A lone methionine sits among the leucines, valines and aspartates of our binding site, on a helix of an HTH arsR-type domain-containing protein from Actinomycetes. Our binder is a nanobody. Its structures and binding outcomes are all computer predictions, and nothing here is measured.

The target: MFATHRTSNLVRVRHQDVDPPVDQLRLTEVMAALSDPLRVGLVRLLADGVERNFGEFDAPVAKSTLSHHLRTLRAAGVTSSRNEGTRCFIRLRRDDLAARFPDLLDAVLASAVDDAVGDHVRLRSGEPGQCDPPG

The starting nanobody: QLQLVESGGGLVQAGGSLRLSCTASGSTILMGWFRQGPGKEREFVASILWRSGSTYYVDSVKGRFTISRDNAKNTLYLQMNSLKSEDTAVYYCAAFSLSNGQLTFHWGKGTRVTVSS

Structure prediction before any mutation:
């Protein structure tokens, strides 16, 4: 378990459907978002700077669970999302994170790669999907 | 499990100085200090990336506090100068580490700093 029991209260305050401005990024929220092996795996796949559609991610969880993880990353400001019709595209906010927390993301990713954290998350050739499951 | 042991808290006059220490029992990616004043939420103070030495500070302590580390002793320091009454808080050592395939945030038990006017 990553967070203190107070993490659920922090999630309730955050608007998961909005990209927080760079000046509102908080270290503890970024680190909490990175404290899950699946979310680290998603970030590792986005680290090449390529924008990815939701449907490109292959992970051993339900689609609703994967969508929740992506919303958690977005709410913390680790990723941003844009919609193009019904398609959802995700990208890593690398420059924003570097401006606010120099070297932080690189340090986390280097350690994750060395220990194979998130290797269970892969890219697939598939149909584009939505960031959020239909309501 | 990673252990964090703080020391160096105490009572000090406004304008004075203290140095906090925190020794970690294992490898960390990032270590830092948080503080919790009376009736307030725990707030970030400063942190340092262990390997690179890159530092981050909350604006209210810039120029007054200096975070540093000693790699050989696996020890984090916070030099606090020009202390003000609003710096009164319990100061918590914190670390972000990788253990058993899990990236986790660890907290020390805290050390109390009281700044008297």
């Amino acid at each position: 378990m990553f967070a203190t029991h107070r993490t659920s209260n922090l999630v309730r305050v955050r608007h998961q459907d909005v990209d927080p401005p760079v000046d509102q990024l908080r270290l503890t929220e970024v680190m909490a978002a990175l404290s899950d092996p699946l979310r680290v795996g998603l970030v590792r796949l986005l680290a090449d700077g390529v924008e990815r559609n939701f449907g490109e991610f292959d992970a051993p969880v339900a689609k609703s669970t994967l969508s929740h993880h992506l919303r958690t990353l977005r709410a913390a400001g680790v990723t941003s999302s844009r919609n193009e019709g019904t398609r959802c595209f995700i990208r890593l906010r690398r420059d924003d994170l570097a401006a606010r927390f120099p070297d932080l993301l690189d340090a986390v990713l280097a350690s994750a790669v060395d220990d194979a954290v998130g290797d269970h998350v892969r890219l697939r050739s598939g149909e584009p999907g939505q960031c959020d499951p239909p309501g | 499990q990673l252990q964090l042991v703080e020391s160096g808290g105490g009572l000090v006059q406004a304008g004075g100085s203290l140095r906090l220490s925190c020794t970690a029992s294992g490898s960390t990616i990032l270590m830092g200090w948080f503080r919790q004043g009376p009736g307030k939420e725990r707030e970030f103070v400063a942190s340092i990336l262990w390997r690179s030495g890159s530092t981050y500070y909350v604006d209210s302590v810039k120029g007054r506090f200096t975070i540093s580390r000693d790699n050989a002793k696996n020890t984090l320091y916070l030099q606090m100068n020009s202390l003000k009454s609003e710096d009164t808080a319990v100061y918590y050592c914190a670390a972000f580490s990788l253990s058993n395939g899990q990236l986790t945030f660890h907290w020390g038990k805290g050390t109390r700093v009281t700044v008297s006017s």

Numbering runs sequentially along each chain, with no antibody scheme. That methionine is target Met31, and binder Phe96 and Phe105 rest against it. Binder Leu49, Ser54 and Tyr56 meet the target around Pro102 and Asp103, while binder Leu98 reaches target Asp115 and Val117. Each design is compared with the best so far, the parent sequence.

We begin with L98R+Q102Y+L103Y, which comes out ahead in the prediction and becomes the parent sequence. Binder Leu103 offered only a backbone hydrogen bond to target Ser35. Tyr103 also lies against target Val40, Ala112 and Val117, and hydrogen-bonds to Ser111 and the Ala112 backbone. Arg98 bonds to the backbone of target Asp115, and Tyr102 adds contact with target Asp36. Any of the three may contribute.

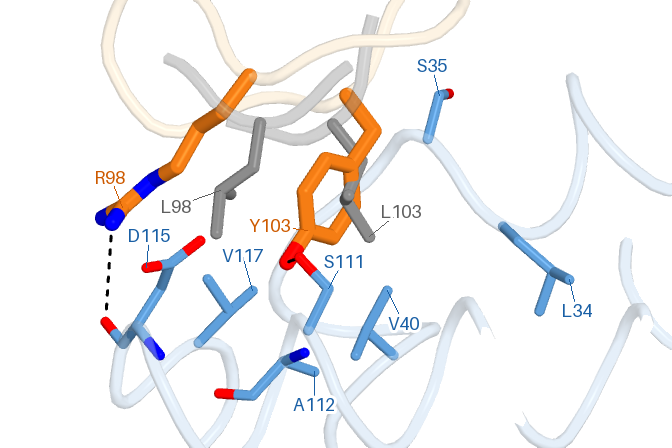
L103Y and L98R beside target Ser35, Ser111 and Asp115, with old side chains gray, new ones orange and target residues blue. These views use one predicted model apiece and draw its polar contacts as dashes; only those that persist from model to model count as bonds in the text.

L49Y+S54E+Y103T is predicted to weaken binding greatly, and no reliable pose emerges. Glutamate may be repelled by target Asp103, the old serine's hydrogen-bond partner, but the other mutations could matter as much.

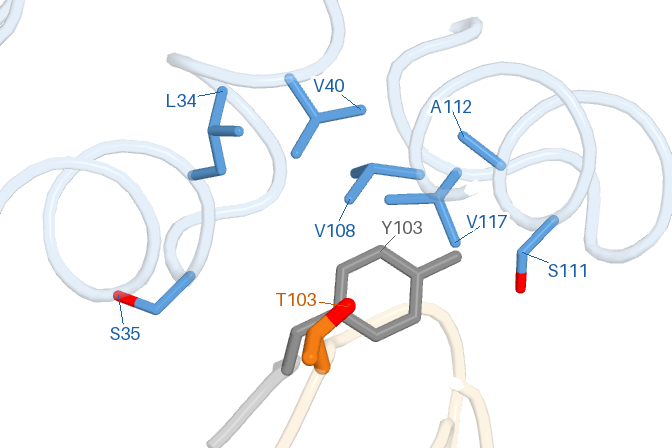
Y103T laid onto the parent pose, near target Ser35, Val40 and Ser111.

R98M is predicted to strengthen binding, so we carry it forward. Methionine gives up arginine's bond to target Asp115 and only grazes Val117, but binder Tyr103 now bonds to Asp115. The benefit may therefore be indirect.

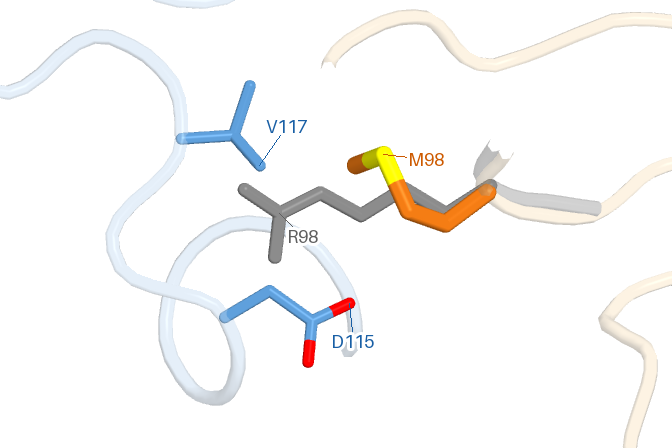
R98M beside target Asp115 and Val117.

With L30I+S47G+Y103V, the prediction is about level, and the parent sequence stays. Valine loses tyrosine's hydrogen bonds while still touching target Ser35 and Val117, and Gly47 has no steady partner. Closer packing may compensate: Ile30 settles against target Met31 and Leu104, and binder Met98 against target Val40 and Ser111.

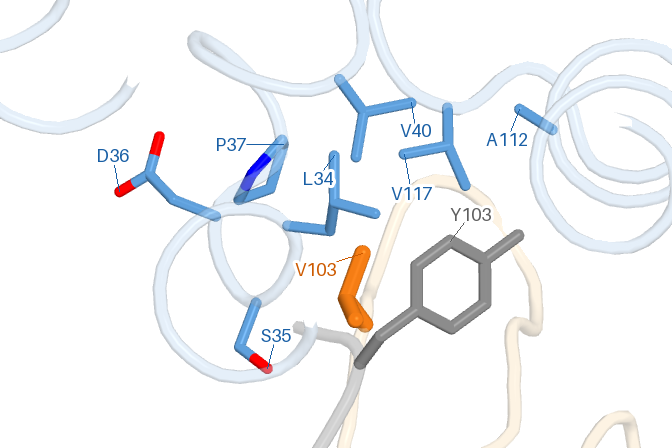
Y103V near target Ser35, Pro37 and Val117.

Y103L comes out behind in the prediction. Restoring the original leucine leaves only the backbone bond to target Ser35, which suggests that tyrosine's extra packing and hydrogen bonds help in this setting.

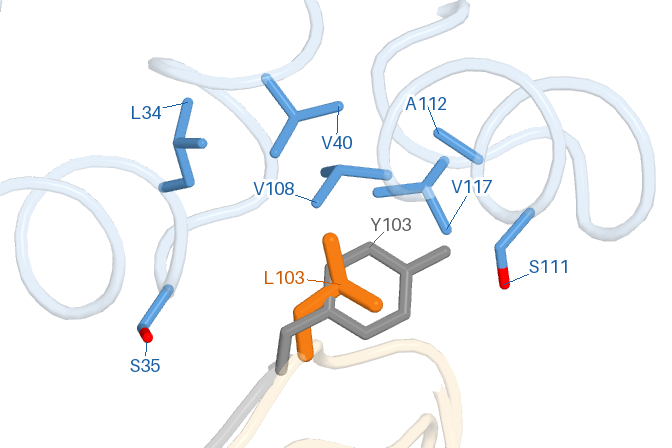
Y103L among target Ser35, Val40, Ser111 and Ala112.

L30V+Y56R+F96M falls far behind in the prediction, without a dependable pose. Two binder rings disappear together, Tyr56 from beside target Pro102 and Phe96 from target Met31, so we cannot apportion the loss.

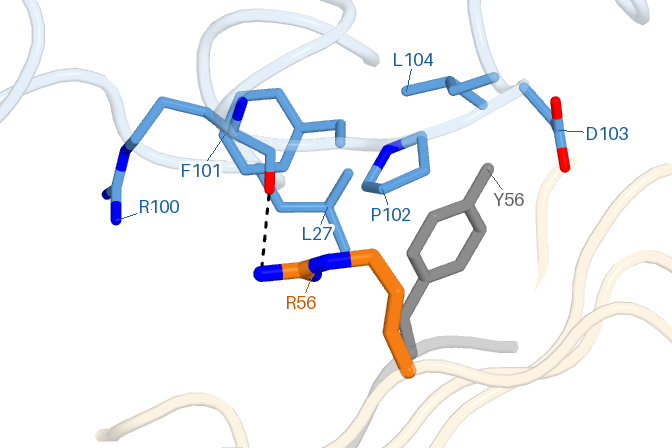
Y56R near target Leu27, Phe101 and Pro102.

For L49F+S52D+S54T, predicted binding is much weaker, and the model cannot place the binder with confidence. All three original residues lie near target Asp103, where a bulkier ring or another negative charge may be unwelcome.

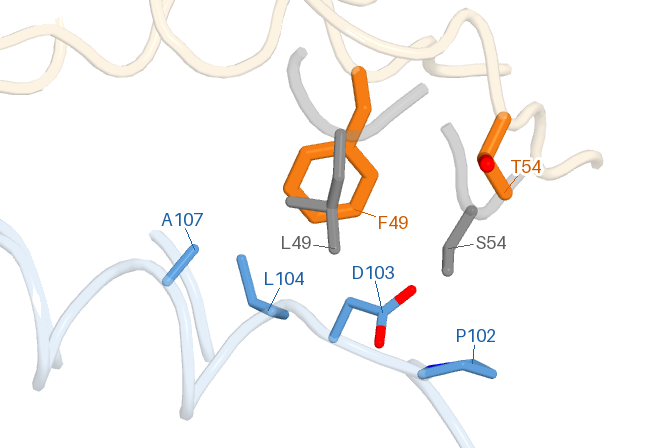
L49F and S54T beside target Asp103, Leu104 and Ala107.

Y56R alone is predicted to weaken binding sharply. Tyrosine lies against target Leu27, Phe101 and Pro102 and hydrogen-bonds to the Pro102 backbone. Arginine yields no trustworthy pose, plausibly because a flexible, charged chain suits this largely nonpolar patch poorly.

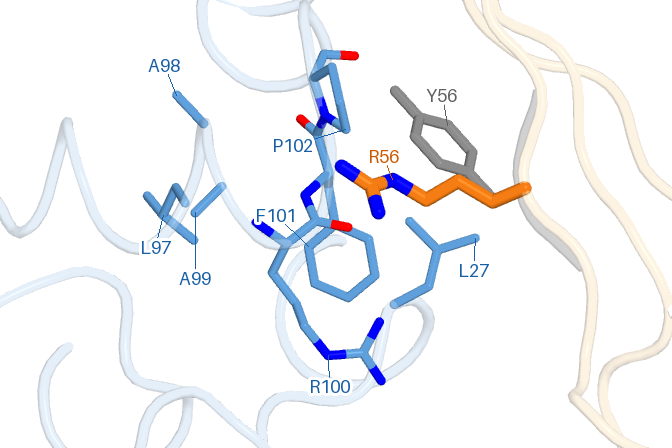
Y56R laid onto the parent pose, near target Arg100, Phe101 and Pro102.

L30I by itself comes out far behind in the prediction. Leucine brushed target Met31 and Leu104, whereas isoleucine leans on Leu27, and binder Tyr103 loses its bond to target Asp115. These shifts hardly explain so large a drop. Recall that the same mutation was tolerated alongside S47G+Y103V, so context matters.

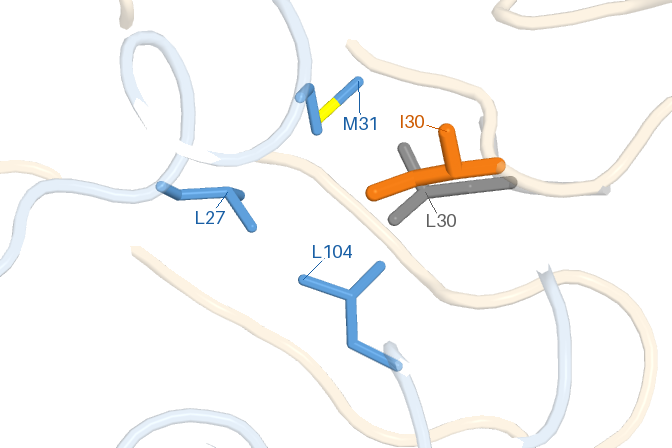
L30I among target Leu27, Met31 and Leu104.

F96L brings a large predicted loss of binding and no settled pose. Leucine is still hydrophobic, so the surface at target Met31 seems to need the size or flat face of phenylalanine too.

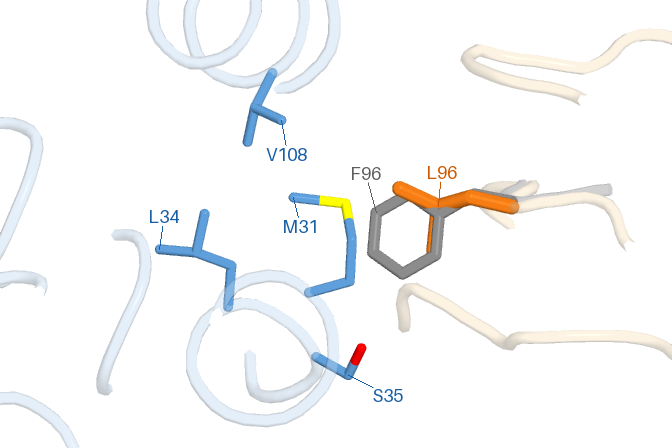
F96L near target Met31, Ser35 and Val108.

Y56S leaves the design far behind in the prediction. Serine keeps a hydroxyl but apparently lacks the reach. It only skims target Arg100 and Pro102, losing both the ring's packing and the bond to the Pro102 backbone.

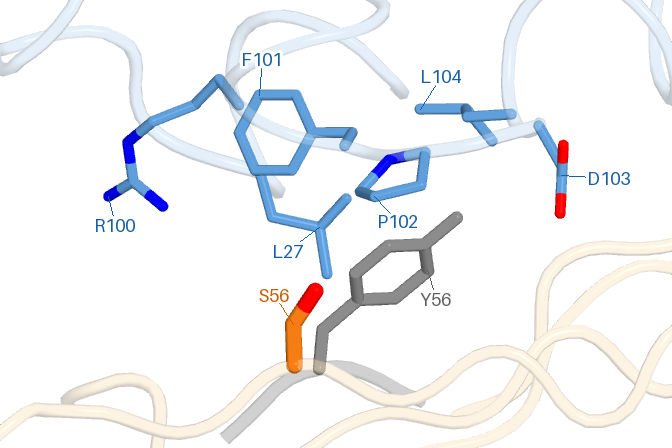
Y56S beside target Arg100, Phe101 and Pro102.

I29M+S54M+Y56H is predicted to weaken binding substantially. His56 preserves the bond to target Pro102 but loses Leu27, and Met54 gives up the bond to target Asp103. Met29 trades target Ala107 and Ser111 for Val108. Each change could carry a cost.

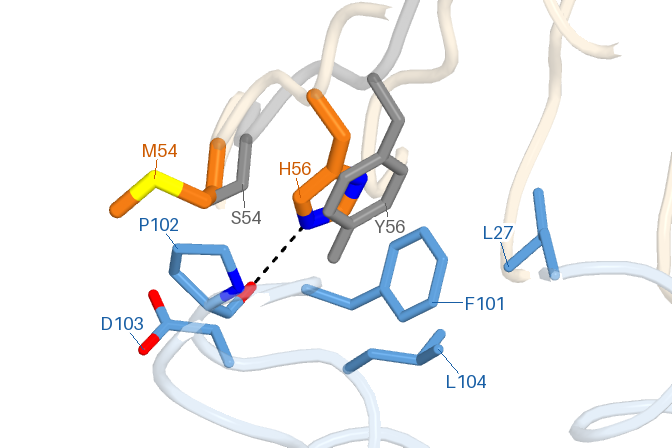
Y56H and S54M near target Leu27, Pro102 and Asp103.

L30Y lands far behind in the prediction, with its pose unresolved. The old leucine makes only light contact with target Met31 and Leu104, but that need not mean there is room for a ring.

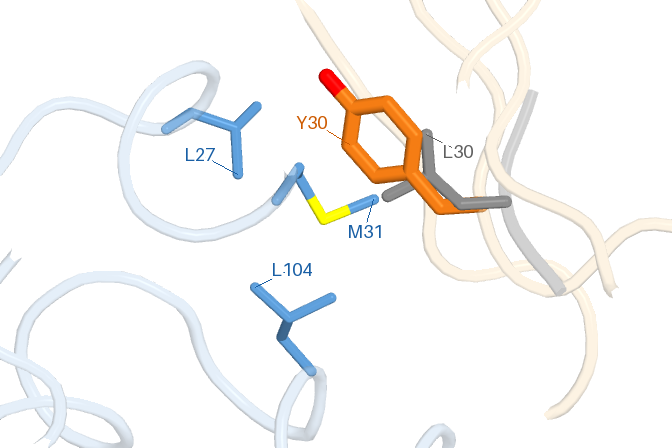
L30Y beside target Leu27, Met31 and Leu104.

On its own, I29M is predicted to weaken binding greatly. The side chain again leaves target Ala107 and Ser111 for Val108, while binder Tyr103 loses contacts with target Ala112, Asp115 and Val117. Compact, branched isoleucine probably fits this helix face better.

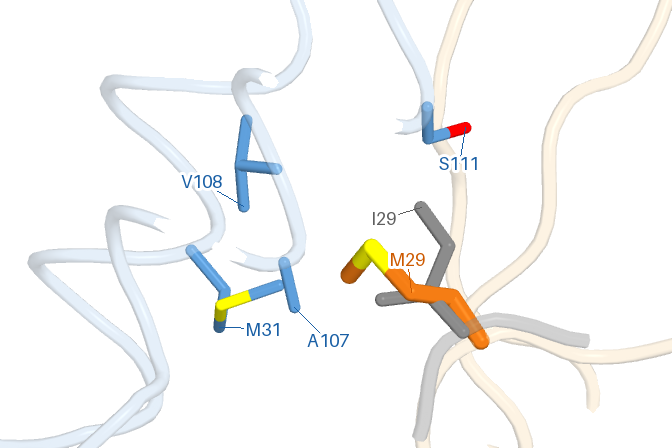
I29M against target Ala107, Val108 and Ser111.

L49V+S54A+Y56R comes out behind in the prediction. Val49 no longer reaches target Ala107, and Ala54 drops the bond to target Asp103, although binder Ser52 picks one up. Arg56 bonds to the backbone of target Arg100, but brings two positive charges close together, which is likely unfavorable.

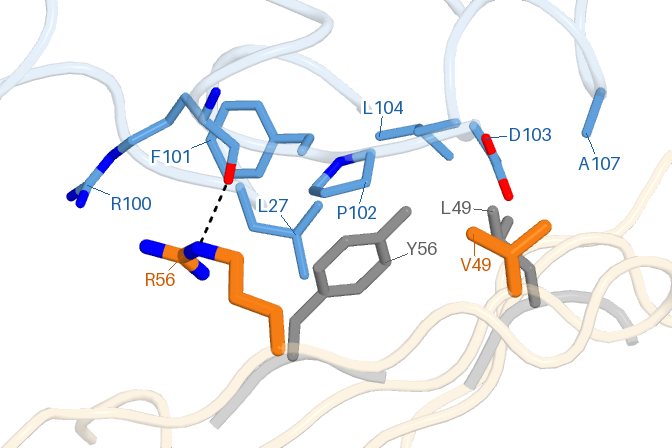
Y56R and L49V near target Arg100, Asp103 and Ala107.

With F96K, predicted binding weakens steeply and no credible pose remains. Replacing the ring on target Met31 with lysine would probably bury a charge against a nonpolar surface.

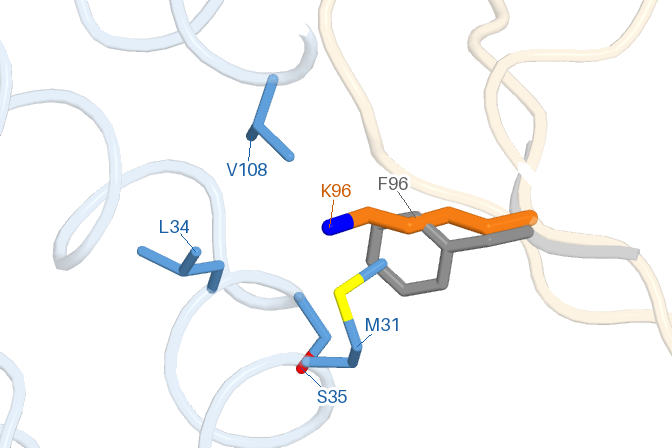
F96K laid onto the parent pose, near target Met31 and Val108.

L49M+Y56F+Y103V is predicted to weaken binding. Lacking the hydroxyl, Phe56 keeps target Leu27 and Phe101 but loses the Pro102 bond. Met49 holds only target Leu104, and Val103 forfeits tyrosine's hydrogen bonds. The pose also shifts, making any single cause hard to isolate.

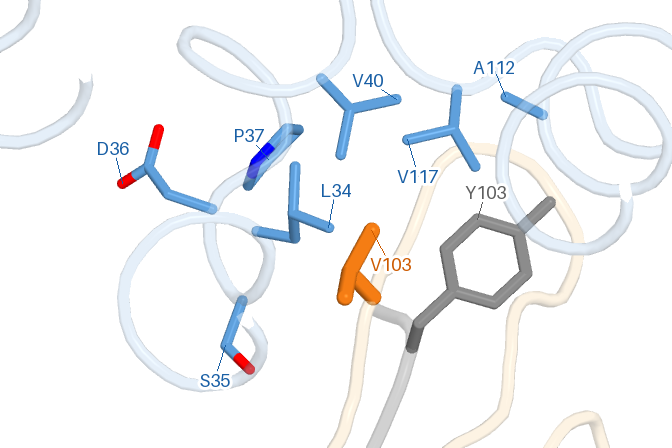
Y103V beside target Ser35, Val40 and Val117.

S54T+Y102Q+Y103V comes out ahead in the prediction and is kept. Thr54 retains the bond to target Asp103 and adds packing against Pro102, plausibly through its extra methyl group. Gln102 sits more loosely on the target than tyrosine did, while Val103 exchanges the hydrogen-bond network for contact with target Ser35 and Pro37. Elsewhere, binder Leu30, Phe44 and Phe96 gain contact with target Met31, Thr28 and Ser35 respectively, though binder Phe105 leaves Met31. The gain may reflect this overall repacking, and no one mutation can claim it.

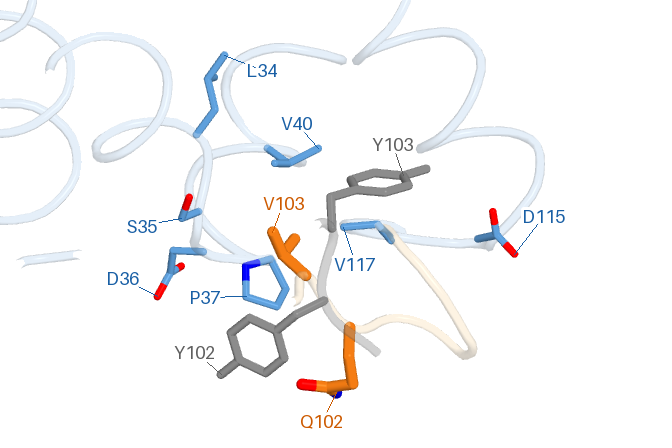
Y103V and Y102Q near target Ser35, Pro37 and Val117.

That design is the best overall, far ahead of the start in the prediction. Its net mutations are S54T+L98M+L103V, with position 102 back at glutamine.

The final nanobody: QLQLVESGGGLVQAGGSLRLSCTASGSTILMGWFRQGPGKEREFVASILWRSGTTYYVDSVKGRFTISRDNAKNTLYLQMNSLKSEDTAVYYCAAFSMSNGQVTFHWGKGTRVTVSS

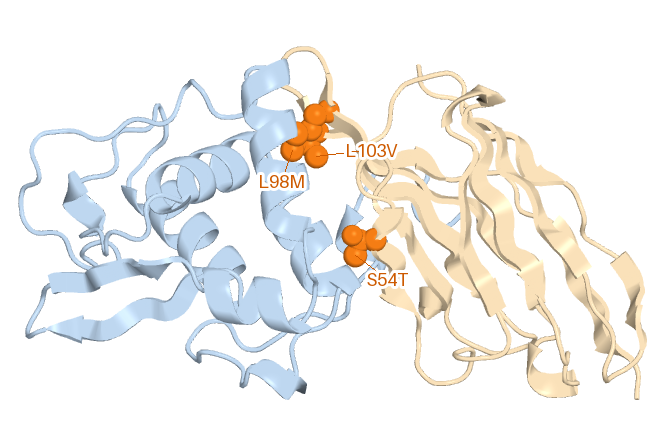
The whole final complex, with the target pale blue, the binder pale orange and side chains that differ from the start as orange spheres.

So what does this target want? The predictions favor two aromatic anchors on the binder: Phe96 on target Met31, and Tyr56 covering target Leu27 and Phe101 while bonding to the Pro102 backbone. Around them, they favor Ile29 and Leu49 against the target helix bearing Ala107, Leu30 beside target Met31, and a small hydroxyl side chain at position 54 for target Asp103.

At binder position 98, methionine is preferred to arginine, and in the final model it spreads over target Val40, Ser111, Ala112, Asp115 and Val117, while binder Gly101 bonds backbone to backbone with Asp115. Binder position 103 depends on its company: tyrosine beats leucine, yet valine serves in the best combination.

The predictions argue against positive charge or smaller side chains at the two anchors, methionine at binder position 29 and a bulky ring at position 30. They also suggest judging the fit as a whole, since a design can shed several hydrogen bonds and still come out ahead.